# Mutating an antibody against a phage tail assembly protein

The target, a phage tail assembly protein from Sphingomonadaceae (possibly one domain of it): MTDATVTLDEPIVRGEQKISTLGLRRPKSGELRGLSMIDLVQLKVDAVHELLPRITVPPLIMAEVHDLSPADMFKLSTEIAGFFLPKESAASPNA

The starting antibody Fv, heavy and light chains: VH: EVQLQESGPSLVKPSQTLSLTCSVTGDSISYYLWSWIRKFPGNKLEYMGYIYSDGSTYYHPSLKSRISITRDTSKNQYYLQLNSVTTEDTATYYCARNIDPYWGQGTSVTVSS VL: DIVLTQSPATLSVTPGDSVSLSCRASQSVSTSLHWYQQKSHESPRLLIKYASQSASGIPSRFSGSGSGTDFTLSINSVETEDFGMYFCQQSFYQLLTFGGGTKLEIK

Predicted structure:
Amino acid sequence: MTDATVTLDEPIVRGEQKISTLGLRRPKSGELRGLSMIDLVQLKVDAVHELLPRITVPPLIMAEVHDLSPADMFKLSTEIAGFFLPKESAASPNA
Amino acid sequence: EVQLQESGPSLVKPSQTLSLTCSVTGDSISYYLWSWIRKFPGNKLEYMGYIYSDGSTYYHPSLKSRISITRDTSKNQYYLQLNSVTTEDTATYYCARNIDPYWGQGTSVTVSS
Amino acid sequence: DIVLTQSPATLSVTPGDSVSLSCRASQSVSTSLHWYQQKSHESPRLLIKYASQSASGIPSRFSGSGSGTDFTLSINSVETEDFGMYFCQQSFYQLLTFGGGTKLEIK
Repeated sequence: MTDATVTLDEPIVRGEQKISTLGLRRPKSGELRGLSMIDLVQLKVDAVHELLPRITVPPLIMAEVHDLSPADMFKLSTEIAGFFLPKESAASPNA
Repeated sequence: EVQLQESGPSLVKPSQTLSLTCSVTGDSISYYLWSWIRKFPGNKLEYMGYIYSDGSTYYHPSLKSRISITRDTSKNQYYLQLNSVTTEDTATYYCARNIDPYWGQGTSVTVSS
Repeated sequence: DIVLTQSPATLSVTPGDSVSLSCRASQSVSTSLHWYQQKSHESPRLLIKYASQSASGIPSRFSGSGSGTDFTLSINSVETEDFGMYFCQQSFYQLLTFGGGTKLEIK
């Protein structure tokens, strides 16, 4: 189950399998332990790298995360930062 | 507080299936990454496999033909099955969460006729 | 498979000594290298994550360094409760692997 989907500019290759789209699951607060929420909101690469294996569908390994293109990293990072927006902001911008 | 507890037999005969249960309290197994690890005589540690938050699994290549990791989220438990055991499977078996890790106490399993 | 080679296999010291434990990876694991302590009859305890980050609640006398293939765990002024096994573990590749361990024992 995912809360966002990202289409990769450069698919991840696993042998003969290509992963062209990634699902992202909204993490529970316990899954953020050891990470700085400010770093994630500010798109810090190190924080995003540590989080991606925890929440991607299919789950990525760290070697694959390190090989992501800058554009794909940016896409994933901005989706992750969006998870920190309150739901009333997404559903009702006046709330 | 998060706690993990292994349970299952301490003695299994060769060629049988080893079945272990990890019972988790204080956390939901629908999040994080949950693993089975074993420690052989001689202090070697080996990850056997993991079950991810989406229920998918990864197995150690040398065990792939005889290992199964499953879960029951309603019971907050996950399971190890290791088929066709030999004396080389004698080890202490741990369940563990891999993110901000917690480990069970371990359960000693001897494979002997 | 990523092989992690720990040296020395055994390190005999007196409380108060400062020591360094080595872990070398067969190929680069970047900074995805972690250190665990396991005392007799206990489960492993995470000390250092991502090469140099202290885990929650770990005394400051433990520190880690390195990247790529060469990593070091340092214990400054060993205490009597520090004796036991130390393992490095990599999480860069899908198959997670441990080193063979270093036994820290009283001289």

The heavy chain meets a basic target surface bearing Arg25, Lys28, Arg33 and Arg54, along with Glu31 and Pro59. The light chain meets target Glu50, Ile61 and a helix carrying Met62, Ala63 and His66. Numbering is sequential along each chain.

All structures and binding changes here are computed, and none has been checked by measurement. Each round is compared with the reference, the best design so far.

## Round 1: heavy Tyr32 to Gln, Asp54 to Thr

Q: Heavy Tyr32 packs and hydrogen-bonds against target Gly30 and Glu31, while Asp54 grazes Val57 and Pro59. What do Gln and Thr do here?

A: The pair is predicted to weaken binding and is dropped. No reliable pose emerges, though lost ring packing may contribute.

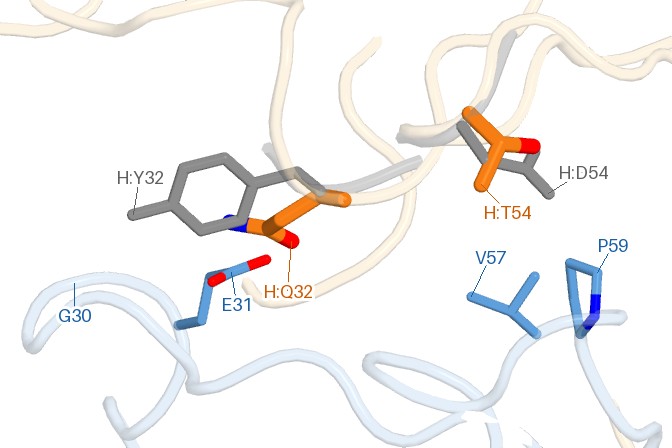
Heavy Tyr32 to Gln and Asp54 to Thr, overlaid on the reference pose near target Gly30, Glu31 and Pro59, with old side chains gray, new ones orange and target residues blue. In every panel, a dashed line is a polar contact in that particular model; only those that persist from model to model count as bonds in the text.

## Round 2: heavy Ser53 to Gly, Asp100 to Gly; light Ser30 to Met, Ser32 to Arg

Q: Heavy Ser53 hydrogen-bonds to target Arg25, and Asp100 forms a salt bridge with Arg33. The light serines brush target His66 and Met62. How does this set fare?

A: It is predicted to bind worse, so the reference stays. The pose is uncertain, but glycine can supply neither polar side-chain contact.

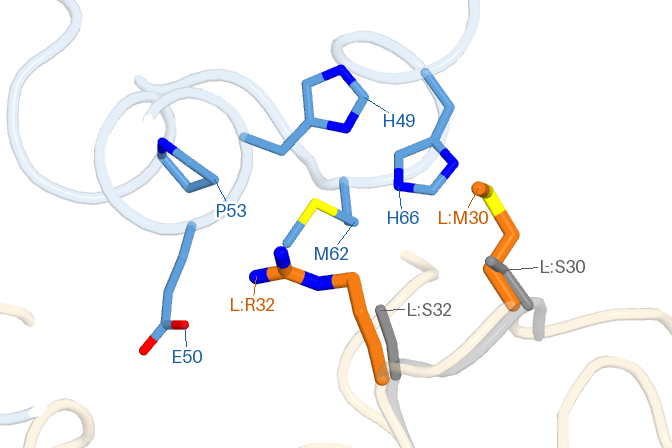
Light Ser30 to Met and Ser32 to Arg, overlaid on the reference pose near target Glu50, Met62 and His66.

## Round 3: heavy Ser53 to Thr, Ser56 to Met; light Phe92 to Tyr, Gln94 to Tyr

Q: Heavy Ser53 bonds to target Arg25, and Ser56 skims Pro59. Light Phe92 lies against target Met62, Ala63 and His66, and Gln94 against Ile61. What if all four grow?

A: The modelled interaction gets weaker, and the mutations are discarded. Crowding is possible, but there is no dependable pose to show it.

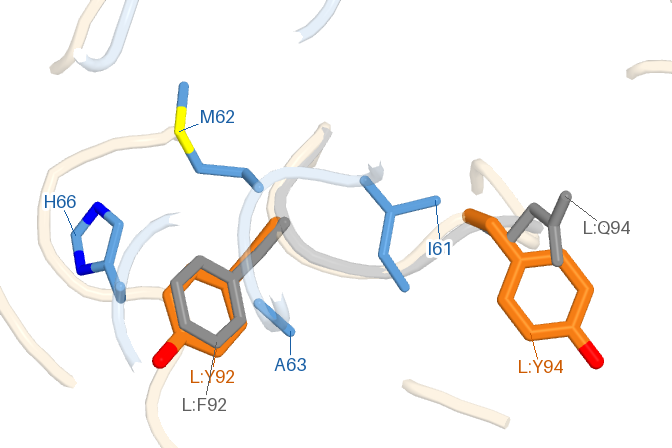
Light Phe92 to Tyr and Gln94 to Tyr, overlaid on the reference pose near target Ile61, Met62 and His66.

## Round 4: heavy Ser53 to Glu, Ile99 to Val

Q: Heavy Ser53 bonds to target Arg25, and Ile99 rests against Arg54. What happens with an acid and a shorter branch?

A: The combination is predicted to be deleterious and is left behind. Glutamate might pair with target Arg25 but could also repel Glu31; the uncertain pose cannot settle this.

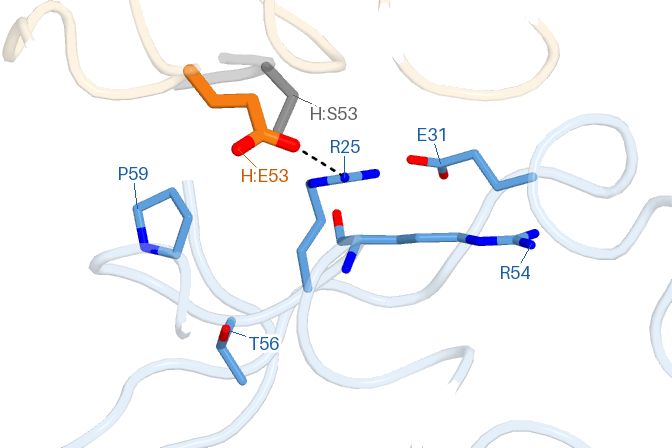
Heavy Ser53 to Glu, with target Arg25, Glu31 and Arg54.

## Round 5: heavy Tyr52 to Glu, Ser56 to Val, Ile99 to Ser; light Phe92 to Leu

Q: Heavy Tyr52 covers target Pro59, which Ser56 grazes. Heavy Ile99 meets target Arg54, and light Phe92 the Met62 helix. What is the effect of replacing them?

A: These mutations are predicted to diminish binding and are not kept. No clear pose results; losing two rings and an isoleucine plausibly costs nonpolar packing.

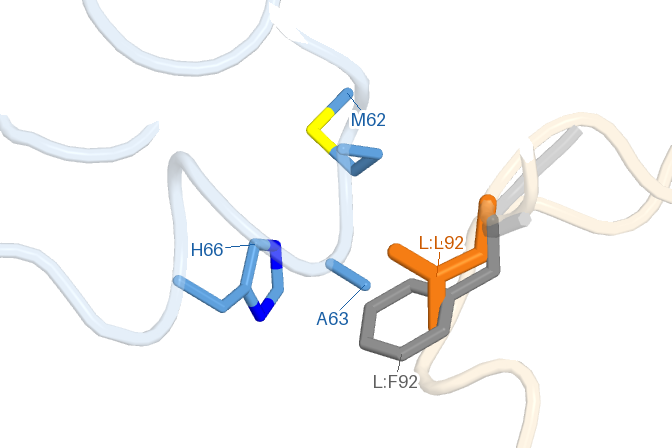
Light Phe92 to Leu, overlaid on the reference pose near target Met62, Ala63 and His66.

## Round 6: heavy Tyr52 to Phe, light Phe92 to Ile

Q: Heavy Tyr52 sits on target Pro59, and light Phe92 on the Met62 helix. How do two hydrophobic replacements perform?

A: The variant is predicted to bind worse and is set aside. Its placement is unresolved, but branched isoleucine may fit the helix less well than a flat ring.

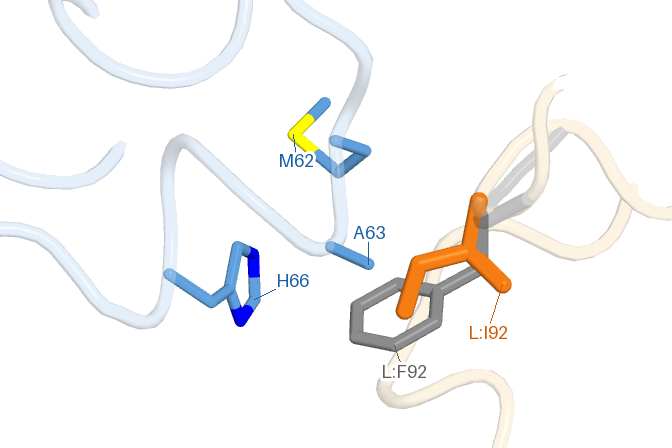
Light Phe92 to Ile, overlaid on the reference pose near target Met62, Ala63 and His66.

## Round 7: light Tyr50 to His, Gln94 to Met

Q: Light Tyr50 lies against target Glu50 and Met62, and Gln94 against Ile61. What do His and Met bring?

A: Together they are predicted to weaken binding, leaving the reference unchanged. Histidine's smaller ring may cover less surface, though no trustworthy pose confirms that.

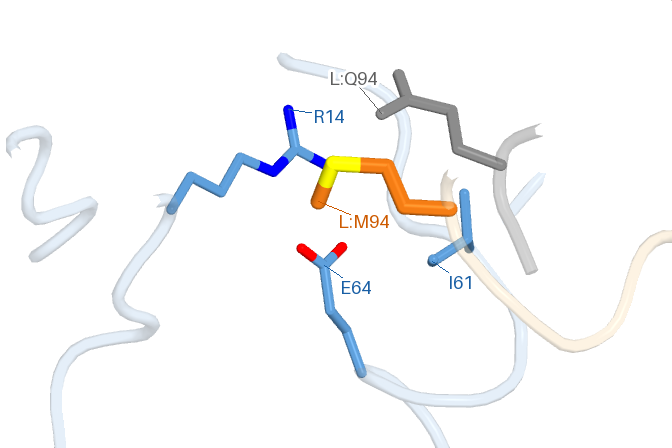
Light Gln94 to Met, with target Arg14, Ile61 and Glu64.

## Round 8: heavy Tyr32 to Asp, Ser53 to Gly; light Phe92 to Tyr, Leu95 to Asp

Q: Heavy Tyr32 contacts target Gly30 and Glu31, and Ser53 contacts Arg25. Light Phe92 meets the Met62 helix, while Leu95 has no lasting target contact. What follows from changing them?

A: The modelled interaction weakens, and the set is dropped. Without a settled pose, contacts offer no explanation.

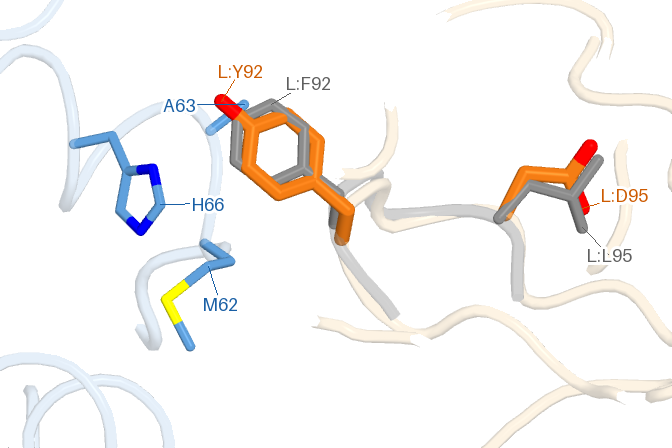
Light Phe92 to Tyr and Leu95 to Asp, with target Met62, Ala63 and His66.

## Round 9: heavy Tyr31 to Glu, Tyr32 to Asp, Asp54 to Trp; light Gln94 to Arg

Q: Heavy Tyr31 packs against target Arg25, Lys28 and Glu31, Tyr32 against Gly30 and Glu31, and Asp54 grazes Val57 and Pro59. Light Gln94 touches target Ile61. How does this set compare?

A: It is predicted to strengthen binding, and all four mutations enter the reference. The pose shifts. Heavy Glu31 packs against target Lys28 and hydrogen-bonds to Ser29 and the Glu31 backbone. Heavy Asp32 and Asp27 take over from Asp100 in forming salt bridges with target Arg33. Heavy Trp54 covers target Met1, Arg25 and Pro59. Light Arg94 still touches target Ile61, despite the like charge of Arg14 nearby, while light Tyr50 loses target Met62.

Acids probably suit this basic patch, and tryptophan adds broad packing. Heavy Asp32 also appeared in round 8, so its companions evidently matter.

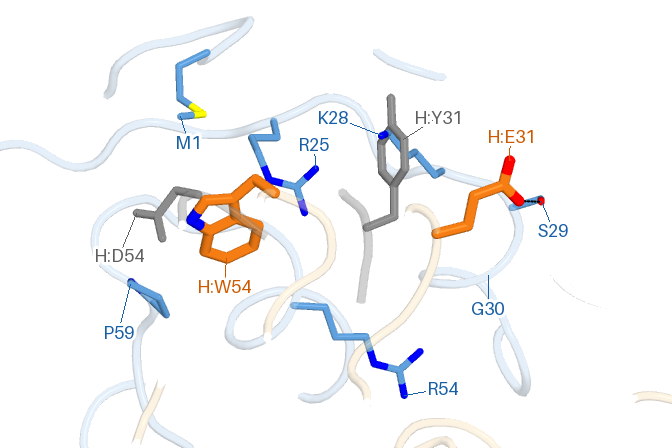
Heavy Tyr31 to Glu and Asp54 to Trp, with target Arg25, Lys28, Ser29 and Pro59.

## Round 10: light Ser30 to Lys, Phe92 to Val

Q: Light Ser30 brushes target His66, and Phe92 packs along Met62, Ala63 and His66. What do Lys and Val do?

A: They are predicted to be strongly deleterious and are discarded. No firm pose emerges, but valine is probably too short to span those three residues.

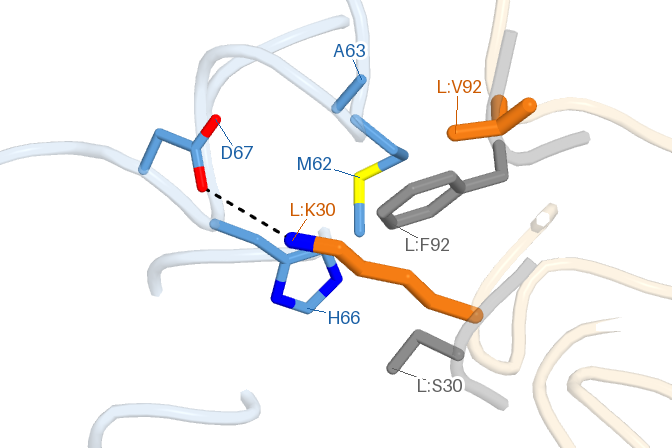
Light Phe92 to Val and Ser30 to Lys, with target Met62, Ala63, His66 and Asp67.

## Round 11: light Gln53 to Arg, Tyr93 to Trp

Q: Light Gln53 only just reaches target Glu50, and Tyr93 rests on Ala63. What changes with a positive charge and a larger ring?

A: The pair is predicted to boost binding and is carried forward. Light Arg53 forms a salt bridge with target Glu50, Trp93 stays on Ala63, and Arg94 gains a bridge to Glu64. Charge pairing is a likely reason, though tryptophan may contribute.

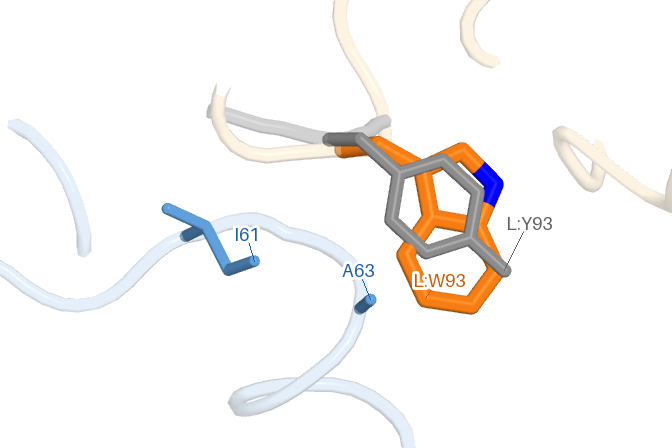
Light Tyr93 to Trp, with target Ile61 and Ala63.

## Round 12: heavy Ile99 to Asp, light Arg53 to Lys

Q: Heavy Ile99 packs against target Arg54, and light Arg53 pairs with target Glu50. How do Asp and Lys compare?

A: The variant is predicted to bind far worse and is not kept. The pose is unreliable. Aspartate may sacrifice packing and repel target Glu31, while lysine may not reproduce arginine's bridge.

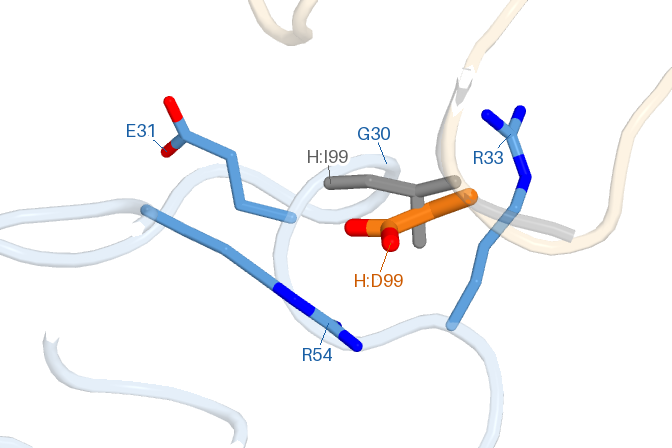
Heavy Ile99 to Asp, overlaid on the reference pose near target Glu31, Arg33 and Arg54.

## Round 13: heavy Ile99 to Tyr, light Tyr50 to Trp

Q: Heavy Ile99 touches target Arg54, and light Tyr50 touches target Glu50. What happens when both are enlarged?

A: The modelled interaction gets much stronger, making this the reference. Heavy Tyr99 packs against target Glu31 as well as Arg54. Light Trp50 hydrogen-bonds to target Glu50 and packs against it and Met62. Heavy Glu31 adds a bond to the target Gly30 backbone. The larger rings probably fill spare space, though their separate shares are unknown.

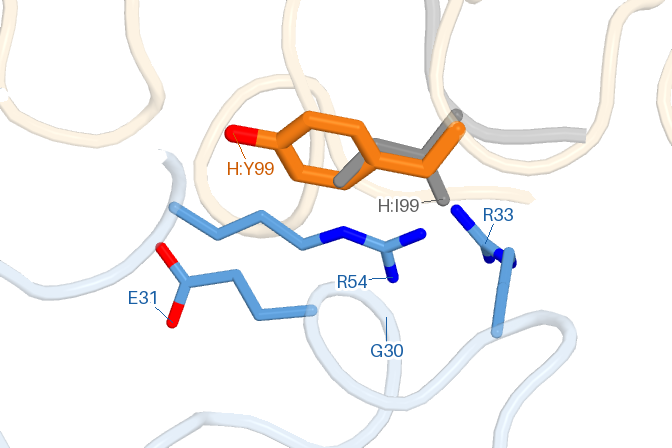
Heavy Ile99 to Tyr, with target Gly30, Glu31, Arg33 and Arg54.

## Round 14: heavy Asp32 to His, Arg97 to Glu

Q: Heavy Asp32 bridges to target Arg33, and heavy Arg97 packs against that same arginine despite their like charges. What if the acid moves to position 97?

A: This is predicted to diminish binding sharply, and the reference stands. Heavy Glu97 does bridge to target Arg33, and heavy Tyr102 packs against it. However, heavy His32 merely touches target Gly30, and heavy Glu31 loses its bond to target Ser29. The acid's location seems to matter more than removing a repulsion.

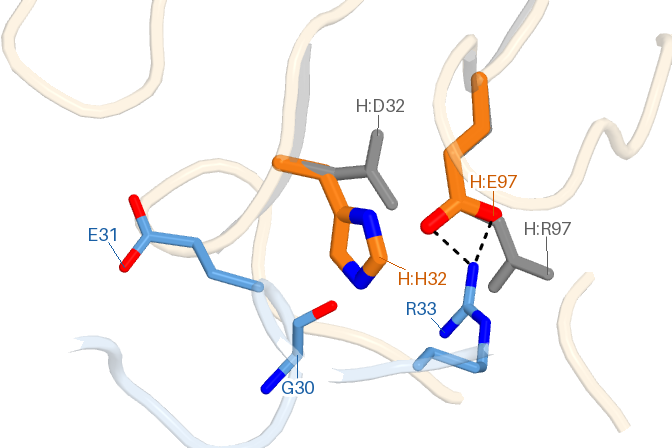
Heavy Asp32 to His and Arg97 to Glu, with target Gly30, Glu31 and Arg33.

## Round 15: heavy Asp32 to Glu, light Arg94 to Lys

Q: Heavy Asp32 pairs with target Arg33, and light Arg94 lies on target Ile61 near Arg14. How do replacements of the same charge fare?

A: They are predicted to weaken binding and are dropped. Heavy Glu32 keeps the bridge and packs against target Gly30 and Arg33, and light Lys94 stays on target Ile61. Yet hydrogen bonds vanish from heavy Glu31 to target Gly30 and from heavy Ser53 to target Arg25. The longer acid may displace its neighbours.

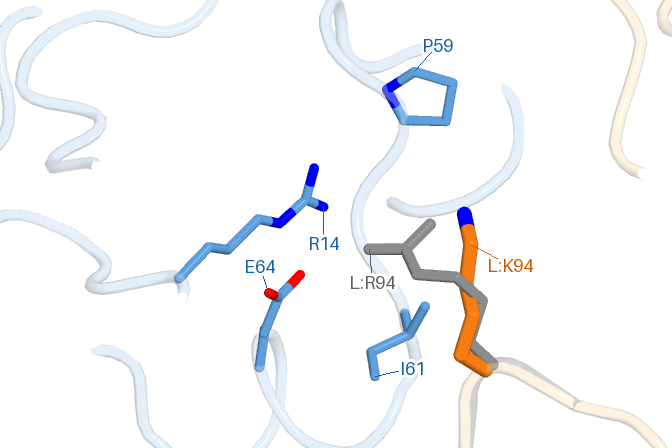
Light Arg94 to Lys, with target Arg14, Ile61 and Glu64.

## The final design

The best design, from round 13, combines the mutations of rounds 9, 11 and 13. It has a confidently modelled interface and is predicted to bind far better than the start.

Its sequence: VH: EVQLQESGPSLVKPSQTLSLTCSVTGDSISEDLWSWIRKFPGNKLEYMGYIYSWGSTYYHPSLKSRISITRDTSKNQYYLQLNSVTTEDTATYYCARNYDPYWGQGTSVTVSS VL: DIVLTQSPATLSVTPGDSVSLSCRASQSVSTSLHWYQQKSHESPRLLIKWASRSASGIPSRFSGSGSGTDFTLSINSVETEDFGMYFCQQSFWRLLTFGGGTKLEIK

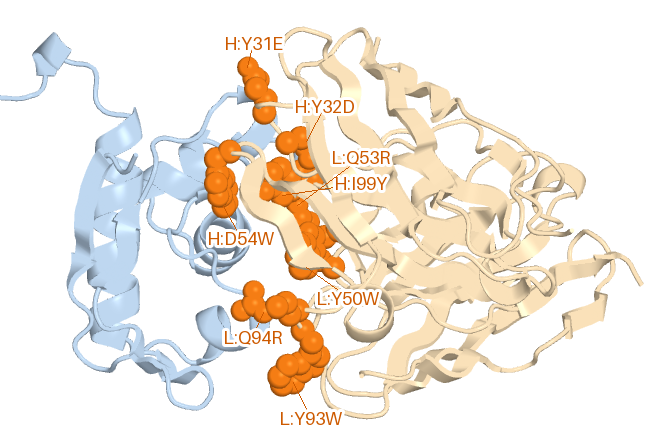
The final complex, with the target pale blue, the binder pale orange and side chains differing from the start as orange spheres.

## What this target wants

Mutations always came in groups, so preferences at single positions are inferences.

The predictions favor acids facing the target's basic patch: heavy Asp27 and Asp32 at Arg33, and heavy Glu31 beside Lys28 and Ser29. They also favor small, polar heavy Ser53 bonding to target Arg25 and Glu31, and light Arg53 pairing with target Glu50.

Aromatics carry much of the modelled packing. Heavy Tyr52 and Trp54 cover target Pro59, and heavy Tyr99 spans target Glu31 and Arg54. Light Trp50, Phe92 and Trp93 meet the Met62 helix, with light Arg94 on target Ile61.

The predictions argue against shrinking heavy position 99, moving or lengthening the acid at heavy 32, and replacing heavy Ser53 or light Phe92. Keeping a charge or adding a salt bridge is not enough if the surrounding hydrogen bonds are lost.